The target is an Lrp/AsnC family transcriptional regulator from Anaerolineales bacterium, a member of a family of DNA-binding proteins that control gene expression. The binder is a minibinder of 73 residues, and the two sequences below set the numbering used throughout.

Target sequence: MPPQTSKLHELDELDFAILSHLREDGRKSFTELANTLNVSVGTIRNRYANLVQDKILQVYGRVNPQQIGFIAYAHILVSVRPSHHIEHILDEFMTYPEVAFLAVTTGEYDIVLDVMCRDSEHLNELIRERVQKIEGVYTTTTNIYLKVLKTAQPEIKQFFIEEESGNQ

Starting design: GEEEFREQLIDYLAENIGEDFREYLEENMTVQIYDEGDGSYTVVAGFHSLPPEYISAVYDLSLEFAEDYAANE

Co-folded model of the target and the binder:
Amino acid sequence: MPPQTSKLHELDELDFAILSHLREDGRKSFTELANTLNVSVGTIRNRYANLVQDKILQVYGRVNPQQIGFIAYAHILVSVRPSHHIEHILDEFMTYPEVAFLAVTTGEYDIVLDVMCRDSEHLNELIRERVQKIEGVYTTTTNIYLKVLKTAQPEIKQFFIEEESGNQ
Amino acid sequence: GEEEFREQLIDYLAENIGEDFREYLEENMTVQIYDEGDGSYTVVAGFHSLPPEYISAVYDLSLEFAEDYAANE
Repeated sequence: MPPQTSKLHELDELDFAILSHLREDGRKSFTELANTLNVSVGTIRNRYANLVQDKILQVYGRVNPQQIGFIAYAHILVSVRPSHHIEHILDEFMTYPEVAFLAVTTGEYDIVLDVMCRDSEHLNELIRERVQKIEGVYTTTTNIYLKVLKTAQPEIKQFFIEEESGNQ
Repeated sequence: GEEEFREQLIDYLAENIGEDFREYLEENMTVQIYDEGDGSYTVVAGFHSLPPEYISAVYDLSLEFAEDYAANE
């Protein structure tokens, strides 16, 4: 039985160039890549497909909720017990207009979802009255995203800067 | 660092919600800090098994804590 081969070992200079350009801008077109790298569009498409198929390359976007009228965003981790409930819980989450991302995972949590709500009361209602009432949902962890400006206050700079001020 | 931010956020939440909530926060709240590279940081505050009656207060107060530092007027 042949062992699993390393995909990094099989990548060539063109593959790394494609990865480098797409790391900077994941929306770069095959035509633009082909022109920049002086290869055919077909070559780019084939290499891209292999990189994605081999899970070397993943391209996705991040949504700014405030720009689309949702101001309460949360990343929610859900544990399910017993595990046979996972499928019907996923089916229900798929119907929620608030859900922007949904995935199954392994380990302590079984389901990961991102939700975009109008405000914190909407988020509360979603979790309390819908998510937590589904049979099989055992625990939830709510991750809240906060934006902090680096120069807003001197004290908050200390939290983010690993420098011993005063030595200079 | 992350620990100092976490301690100040715990103080803020406990002072505004109730000191009985402090033990929950110390055991169940995590903080991760990401430098966005644009003059800002994203702080992810995670709350394990947060009782649902506290979700709105925790959300709003955490944003107020962060906005006070961001606004700095």

In the starting model, the binder lays its second strand (residues 40 to 48) along the target strand that runs from Thr139 to Leu149. Backbone hydrogen bonds link the two, joining binder residues Val43, Ala45 and Phe47 to target residues Leu146, Ile144 and Thr142. The binder's third helix covers the neighbouring surface. There Ile55 and Tyr59 meet the target helix around Ser120 to Ile127, while Ser62, Leu63 and Ala66 rest on the target's Leu146. At the edges, binder residues Asp35 and Glu36 form salt bridges with the target's Lys150 and Arg62, and Glu4 and Phe5 reach the target's Phe159.

Structures and outcomes alike are computed, not measured: a scoring model judges interfaces that were themselves generated by a model. Each design below is built on the current lead and compared with it, and it replaces the lead only if it is predicted to be better.

## Ala45→Leu and Ala66→Val

The first design enlarges two small binder residues. Ala45, in the second strand, pairs through its backbone with the target's Ile144. Ala66, in the third helix, sits against the target's Leu146.

The modelled interface deteriorates badly, and the starting design remains the current lead. No reliable placement of the binder emerges, so there are no new contacts to read. Both mutations add bulk where the binder lies close to the target, and crowding is a plausible cause, though the design does not show which mutation matters more.

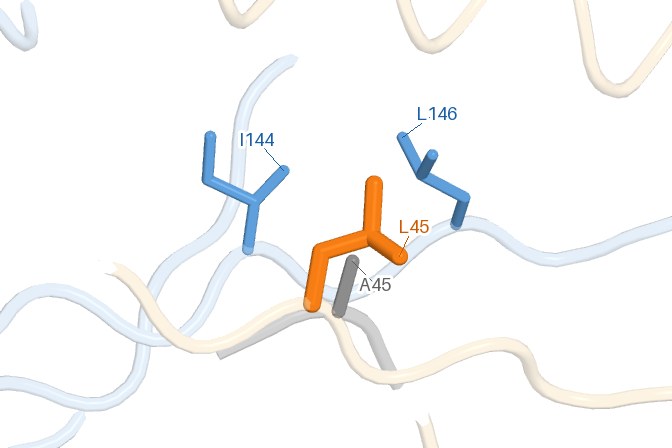
Close-up of Ala45→Leu, with the old side chain in gray, the new one in orange and the target's Ile144 and Leu146 in blue. Each close-up shows one of several predicted models, with close polar atoms joined by dashes; the text follows the consensus of the predictions, so the two can differ.

## His48→Tyr, Asp68→His and Asn72→Tyr

His48, at the end of the binder's second strand, hydrogen-bonds to the target's Tyr109 and Thr141. Asp68, in the third helix, has no steady contact with the target. Asn72, near the C-terminus, lies against the target's Gln153.

The modelled interaction becomes much weaker, and the lead is unchanged. Tyr48 now rests on the target's Thr139 without the two hydrogen bonds, His68 still touches nothing steadily, and Tyr72 loses Gln153. Farther away, binder residues Glu4 and Phe5 lose the target's Phe159, and Ile33 loses Phe160. The missing hydrogen bonds at position 48 probably contribute, but three mutations arrive together.

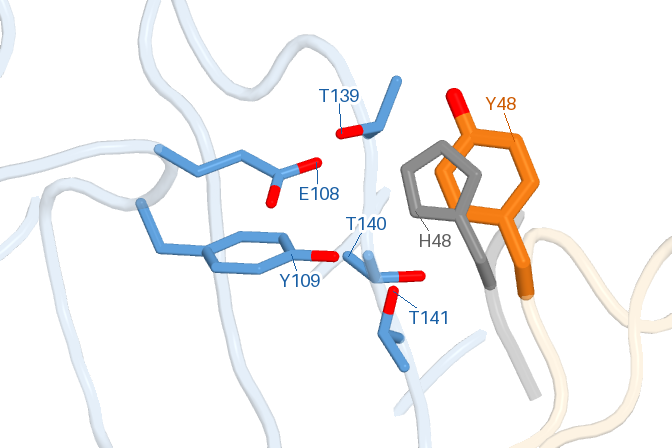
Close-up of His48→Tyr beside the target's Glu108, Tyr109, Thr139, Thr140 and Thr141.

## Glu2→Arg, Val44→Arg and Ile55→Tyr

Glu2, in the binder's first helix, makes only marginal contact with the target's Phe159. Val44, in the second strand, packs against the target's Asn143 and Tyr145. Ile55, in the third helix, fills a patch formed by the target's Leu123, Asn124 and Ile127.

The prediction turns sharply against this design, which is set aside. The model gives no dependable arrangement for any of the three new residues. Arg44 is a likely contributor, since it puts a long, charged side chain where a compact hydrophobic one sat; the effect of Tyr55 cannot be separated from it.

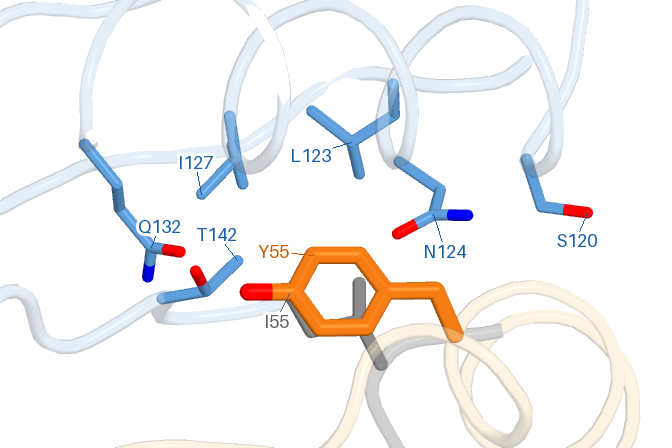
Close-up of Ile55→Tyr with the target's Ser120, Leu123, Asn124, Ile127, Gln132 and Thr142.

## Glu36→Tyr, Thr42→Trp and Tyr59→Ser

Glu36, in a binder loop, forms a salt bridge with the target's Arg62. Thr42, in the second strand, packs on the target's Tyr145. Tyr59, in the third helix, covers the target's Ala72, Ser120, Leu123 and Ile144, and its side chain hydrogen-bonds to the backbone of Ile71 and Tyr73.

The modelled interface is far poorer than that of the current lead, which stays in place. No trustworthy pose is available to show new contacts. Tyr59→Ser removes a large aromatic ring from a well-filled site, which may explain much of the loss, although the other two mutations could also contribute.

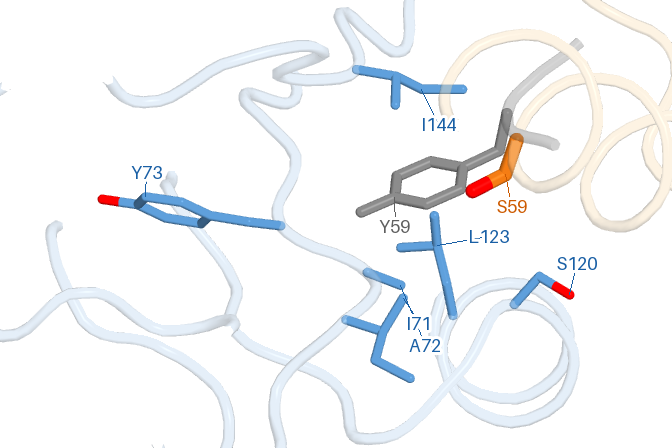
Close-up of Tyr59→Ser among the target's Ile71, Ala72, Tyr73, Ser120, Leu123 and Ile144.

## Val43→Phe, Ala45→His and Ser56→Thr

Val43 and Ala45 both lie in the binder's second strand and pair through their backbones with the target's Leu146 and Ile144. Ser56, in the third helix, uses its side chain to hydrogen-bond to the backbone of the target's Ser120.

A severe drop in modelled binding follows, and nothing is carried forward. The binder's position cannot be assigned with confidence, so the contacts of Phe43, His45 and Thr56 are unknown. All three replacements are larger than the originals, and a shortage of room is a reasonable inference.

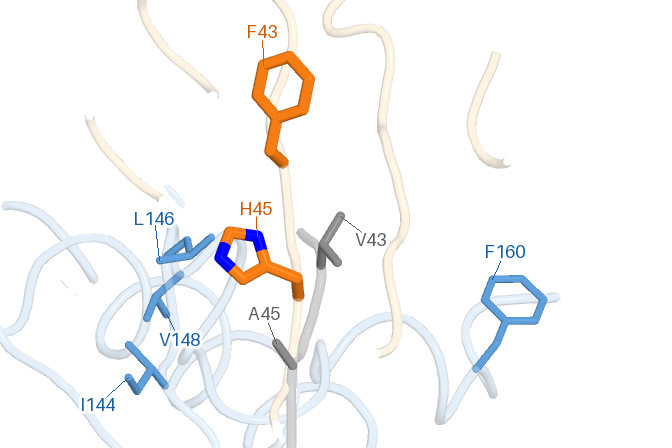
Close-up of Val43→Phe and Ala45→His near the target's Ile144, Leu146, Val148 and Phe160.

## Ile55→Asn and Asp68→Arg

Ile55 of the binder packs on the target's Leu123, Asn124 and Ile127, while Asp68 has no steady partner.

The modelled interaction weakens greatly, and the lead holds. Asn55 hydrogen-bonds to the target's Asn124 and packs against it, but no longer covers Leu123 or Ile127; Arg68 finds no steady contact. The whole pose shifts. Binder residues Ser56 and Tyr59 pick up Asn124 and His48 packs on Thr141, while Asp35 loses its salt bridge with Lys150, and Glu4 and Phe5 lose Phe159. A polar side chain appears to be a poor substitute for a hydrophobic one on this patch.

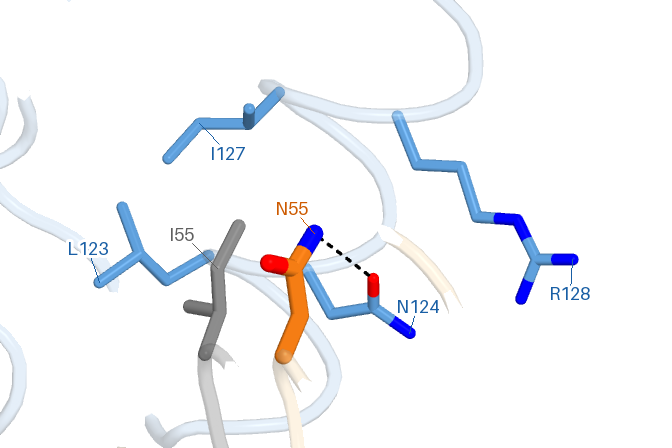
Close-up of Ile55→Asn with the target's Leu123, Asn124, Ile127 and Arg128.

## Asp60→Ser and Asn72→His

Asp60, in the binder's third helix, hydrogen-bonds to the target's Ser120. Asn72 packs on the target's Gln153 at the edge of the interface.

The modelled interface deteriorates by a wide margin, leaving the lead as it was. No settled pose emerges, so the fate of either contact cannot be traced. Serine is shorter than aspartate and carries no charge, so a weakened link to Ser120 is possible, but the contacts alone do not account for so large a loss.

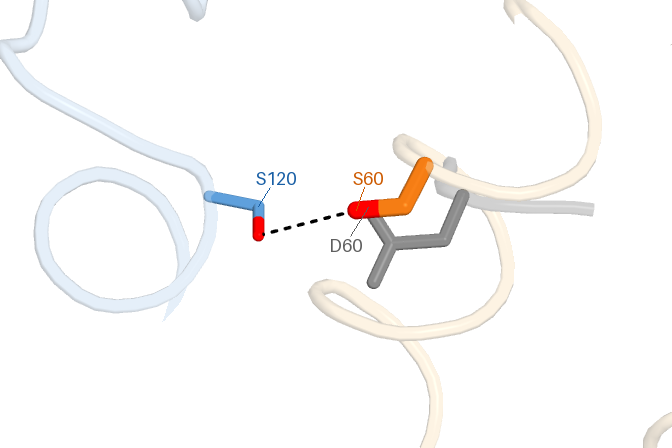
Close-up of Asp60→Ser facing the target's Ser120.

## Val44→Ile and Gly46→Arg

Val44, in the binder's second strand, packs on the target's Asn143 and Tyr145. Gly46, two residues along, only grazes Thr142 and Asn143.

This pair is predicted to be much worse than the current lead and is dropped. The model settles on no convincing position for either side chain. Gly46→Arg is the more drastic change, putting a long, charged side chain where there was none, and it may disturb the strand; the smaller step from valine to isoleucine is not tested alone.

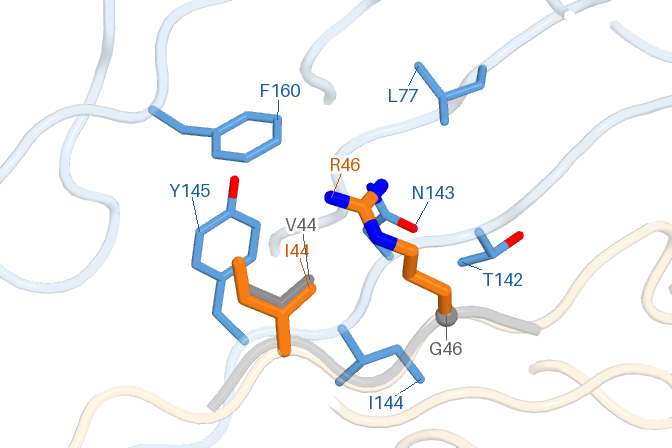
Close-up of Val44→Ile and Gly46→Arg with the target's Leu77, Thr142, Asn143, Ile144, Tyr145 and Phe160.

## Ser40→Glu and His48→Lys

These mutations fall near opposite ends of the binder's second strand. Ser40 packs on the target's Lys147, and His48 hydrogen-bonds to the target's Tyr109 and Thr141.

The modelled interaction gets weaker, clearly though not drastically, and the lead is kept. Glu40 forms a salt bridge with Lys147 and packs on Leu149, while Lys48 forms one with the target's Glu108. Val43 also gains Val148. Against this, the hydrogen bonds of His48 disappear, Glu4 and Phe5 lose Phe159, and Ile33 loses Phe160. The new charge pairs probably do not repay those losses, but the design cannot say which mutation is responsible.

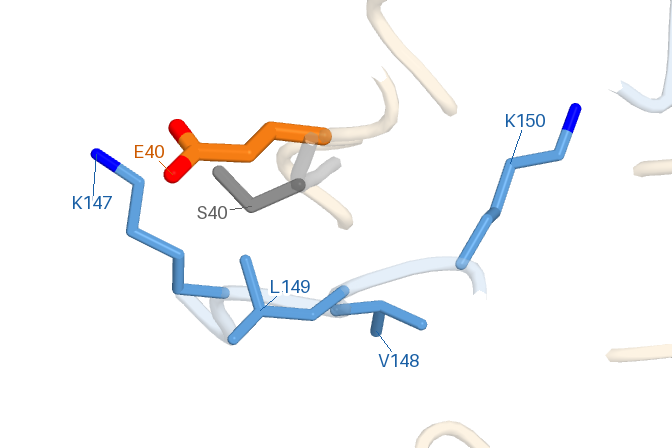
Close-up of Ser40→Glu beside the target's Lys147, Val148, Leu149 and Lys150.

## Asp35→Ser, Ser49→Met and Tyr59→Phe

Asp35, in the binder's first strand, forms a salt bridge with the target's Lys150. Ser49, in a loop, pairs through its backbone with Thr140. Tyr59 packs on Ala72, Ser120, Leu123 and Ile144 and hydrogen-bonds to the backbone of Ile71 and Tyr73.

The modelled interface worsens, and the lead does not change. Ser35 has no steady contact with the target. Met49 keeps the backbone pairing and adds packing on Thr139. Phe59 preserves the packing of the old ring but not its hydrogen bonds. The pose moves, with Glu4 losing Phe159 and Phe5 losing both Val148 and Phe159. The lost polar links of Asp35 and Tyr59 are a likely part of the cause.

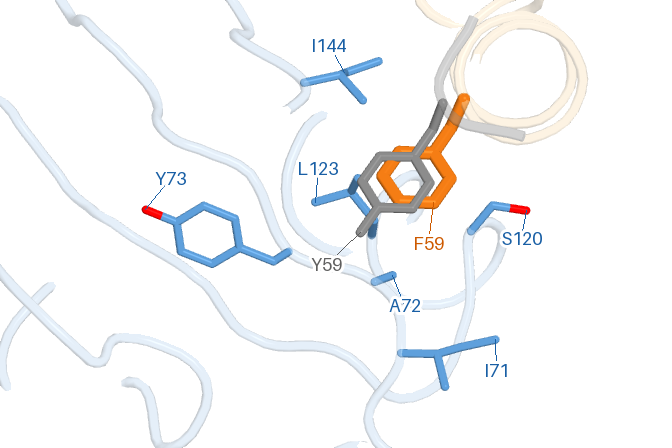
Close-up of Tyr59→Phe with the target's Ile71, Ala72, Tyr73, Ser120, Leu123 and Ile144.

## Ser49→Asp and Ser56→Ala

Ser49 of the binder pairs through its backbone with the target's Thr140. Ser56, at the start of the third helix, hydrogen-bonds through its side chain to the backbone of the target's Ser120.

The modelled interface improves, and both mutations are carried forward in a new current lead. Asp49 keeps the backbone pairing, adds a side-chain hydrogen bond to the backbone of Thr140 and packs on Thr139. Ala56 gives up its hydrogen bond but packs on Ser120, and Phe5 loses Phe159. The added hydrogen bond of Asp49 may outweigh the one lost at position 56, though the two effects are not separated.

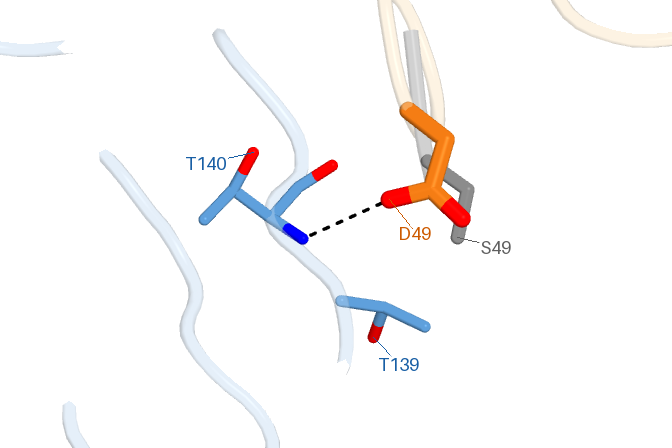
Close-up of Ser49→Asp with the target's Thr139 and Thr140.

## Glu2→Asp and Ala66→Met

Glu2 lies at the margin, barely within reach of the target's Phe159. Ala66, in the binder's third helix, packs on the target's Leu146.

The predicted loss is large, and the lead with Asp49 and Ala56 stands. The model offers no firm pose to examine. Because Glu2→Asp keeps the charge at a marginal site, the longer Met66 is the likelier source of trouble, perhaps through crowding against the target.

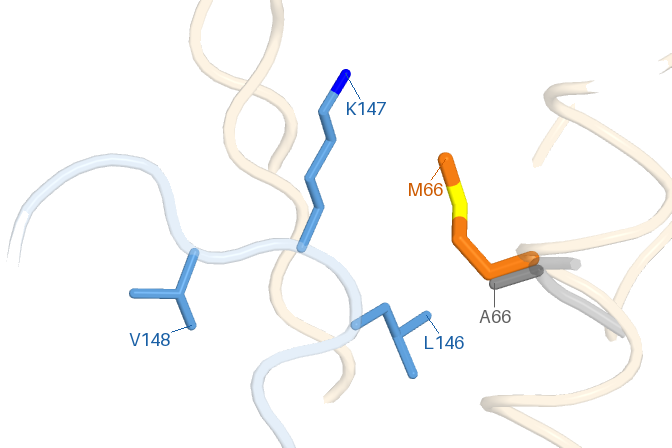
Close-up of Ala66→Met near the target's Leu146, Lys147 and Val148.

## Ala66→Trp and Tyr69→Ser

Both residues belong to the binder's third helix. Ala66 packs on the target's Leu146, and in the current lead Tyr69 packs on Val148.

Modelled binding falls steeply, so neither mutation is retained. Where the new side chains would sit remains unclear. The pair adds a very large ring at one position and removes a ring at the other, and either a clash or a lost contact could be at work.

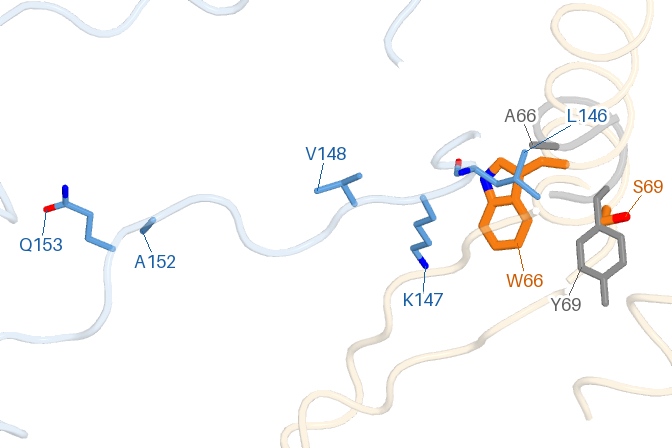
Close-up of Ala66→Trp and Tyr69→Ser with the target's Leu146, Lys147, Val148, Ala152 and Gln153.

## Gly1→Lys, Ala56→Gly and Ser62→Ile

Gly1 has no steady contact with the target in the current lead. Ala56 packs on the target's Ser120, and Ser62, farther along the same binder helix, packs on Leu146.

The design is predicted to be far worse, and the lead is retained. No clear pose survives from which to read contacts. Glycine lacks alanine's methyl group and tends to loosen helices, which may matter at position 56, but the bulkier Ile62 is an equally open explanation.

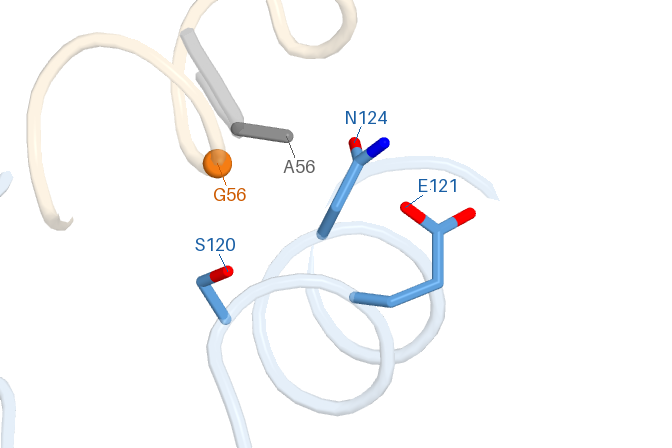
Close-up of Ala56→Gly with the target's Ser120, Glu121 and Asn124.

## His48→Lys, Ile55→Val and Ala70→Phe

In the current lead, His48 packs on the target's Thr139 and hydrogen-bonds to Thr141. Ile55 packs on Leu123, Asn124 and Ile127, and Ala70, late in the third helix, packs on Leu149.

The modelled interaction becomes much weaker, and the lead persists. Lys48 only skims Thr140 and Thr141, Val55 no longer reaches Ile127, and Phe70 turns up against Lys147. The pose shifts: Val43 gains backbone pairing and packing with Lys147, and Ser40 trades Lys147 for Leu149, while Asp35 and Gly39 lose their bonds to Lys150. The large ring of Phe70 may help displace the binder, although the weaker contacts at positions 48 and 55 could also count.

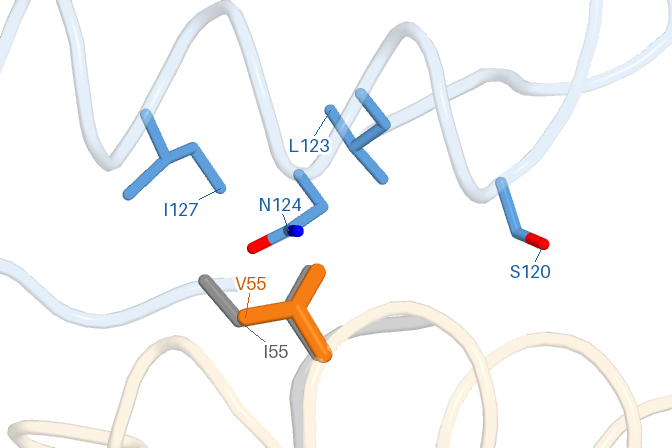
Close-up of Ile55→Val with the target's Ser120, Leu123, Asn124 and Ile127.

## Leu50→His and Glu53→Lys

Both residues lie in the binder loop before the third helix and make only slight contact, Leu50 with the target's Thr140 and Glu53 with Arg128.

The modelled interface suffers a heavy loss, and the lead is untouched. No placement is secure enough to describe. Lys53 would put a positive charge near the positively charged Arg128, so repulsion is a sensible inference, but such light contacts do not fully explain the size of the effect.

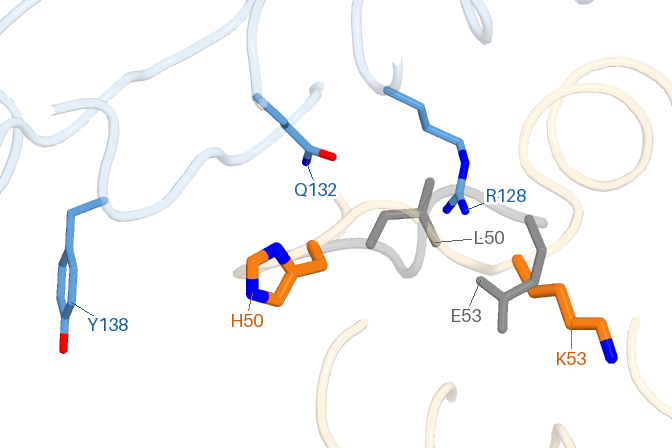
Close-up of Leu50→His and Glu53→Lys with the target's Arg128, Gln132 and Tyr138.

## Ser40→Glu, Pro52→Phe and Ile55→Tyr

Ser40 of the binder packs on the target's Lys147. Pro52, in the loop before the third helix, packs on Arg128, and Ile55 packs on Leu123, Asn124 and Ile127.

The modelled interaction gets stronger, and all three mutations join Asp49 and Ala56 in the current lead. Glu40 forms a salt bridge with Lys147 and packs on it and on Leu149. Phe52 spreads over Ile127, Arg128 and Gln132, with a backbone hydrogen bond to Asn124. Tyr55 keeps the contacts of Ile55 and adds packing and a hydrogen bond to Thr142. Elsewhere, Tyr59 gains Tyr73 and Glu73 gains Thr151. Broader aromatic contact and a matched charge pair probably both help, in shares that remain unknown.

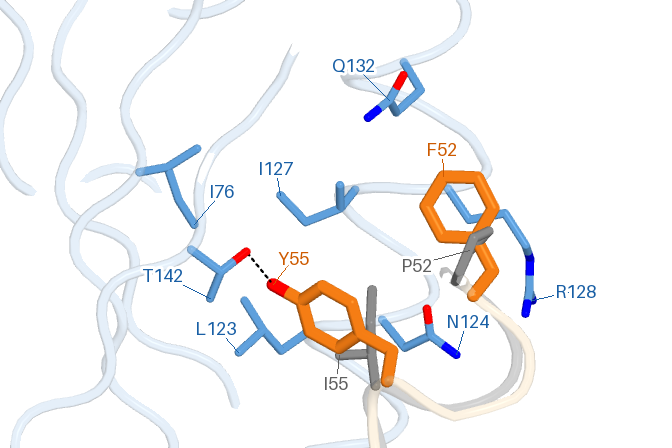
Close-up of Pro52→Phe and Ile55→Tyr with the target's Ile76, Leu123, Asn124, Ile127, Arg128, Gln132 and Thr142.

## Ala70→Glu and Glu73→Leu

Ala70 packs on the target's Val148 and Leu149, and Glu73, at the binder's C-terminus, packs on Thr151.

The modelled interface deteriorates strongly, and these mutations are not kept. Glu70 forms a salt bridge with Lys147 and packs on it, while Leu73 has no steady contact. The pose shifts: Val43 gains backbone pairing and packing with Lys147, and Ala45 packs on Leu146, but Asp35 and Gly39 lose Lys150 and Tyr41 loses its backbone pairing with Val148. Replacing a small hydrophobic residue with a charged one probably disfavours the original fit.

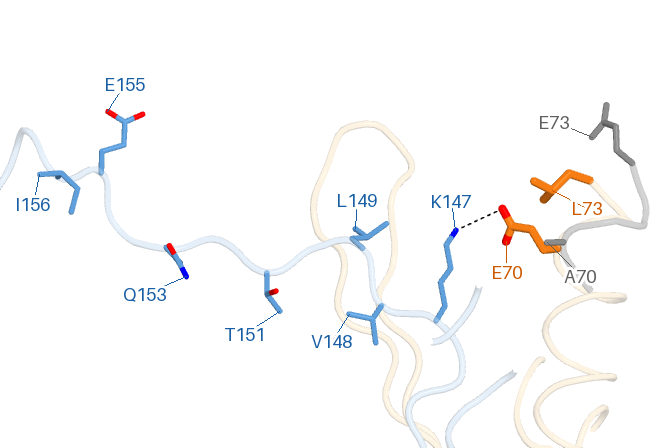
Close-up of Ala70→Glu and Glu73→Leu with the target's Lys147, Val148, Leu149, Thr151, Gln153, Glu155 and Ile156.

## The final design

The last lead is the best design overall, and its modelled interface is predicted to be far better than that of the starting design. It carries Ser40→Glu, Ser49→Asp, Pro52→Phe, Ile55→Tyr and Ser56→Ala.

Final design: GEEEFREQLIDYLAENIGEDFREYLEENMTVQIYDEGDGEYTVVAGFHDLPFEYYAAVYDLSLEFAEDYAANE

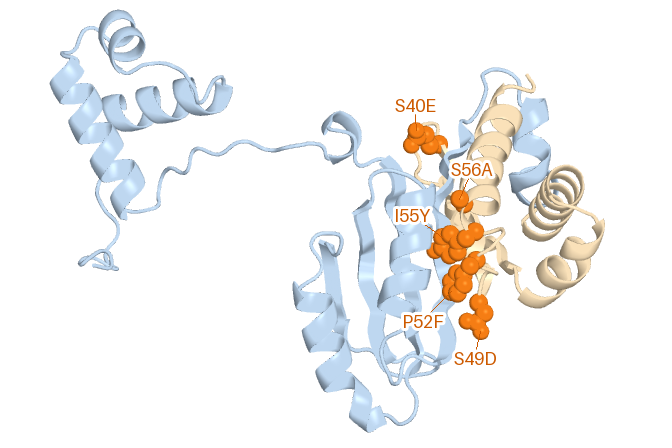
The whole final complex, with the target in pale blue, the binder in pale orange and the side chains that differ from the start shown as orange spheres.

## What this target wants from a binder

The predictions favor a binder strand paired with the target's Thr140 to Lys150 and a helix packed beside it. Within the strand, compact residues suit positions 43 to 46: every larger replacement tried there accompanies a large loss, though never alone. His48 is also best kept, since neither tyrosine nor lysine succeeds in the combinations tried.

On the helix, position 59 favors tyrosine, which offers both a ring for packing and a hydrogen bond to the target's backbone. Position 55 favors a side chain that covers Leu123, Asn124 and Ile127. Tyrosine does this in the final design, yet it also appears in a failed combination, so its surroundings matter. Alanine suits position 66, where valine, methionine and tryptophan all coincide with large losses, and position 70, where phenylalanine and glutamate do too. Alanine at position 56 belongs to the best design, while threonine and glycine there appear only in failed ones.

Around this core, the predictions favor acidic side chains that meet the target's lysines: Asp35 for Lys150 and Glu40 for Lys147. The evidence for Glu40 is mixed, because it appears in one weaker and one stronger design. Asp49 near Thr140 and Phe52 over Ile127, Arg128 and Gln132 also look useful, though each improved the model only in company. What to avoid is bulk along the tightly packed strand and at position 66, polar replacements on the hydrophobic patch at position 55, and, more tentatively, positive charge near Arg128. A new salt bridge is no guarantee of a better design if the rest of the binder must shift to make it.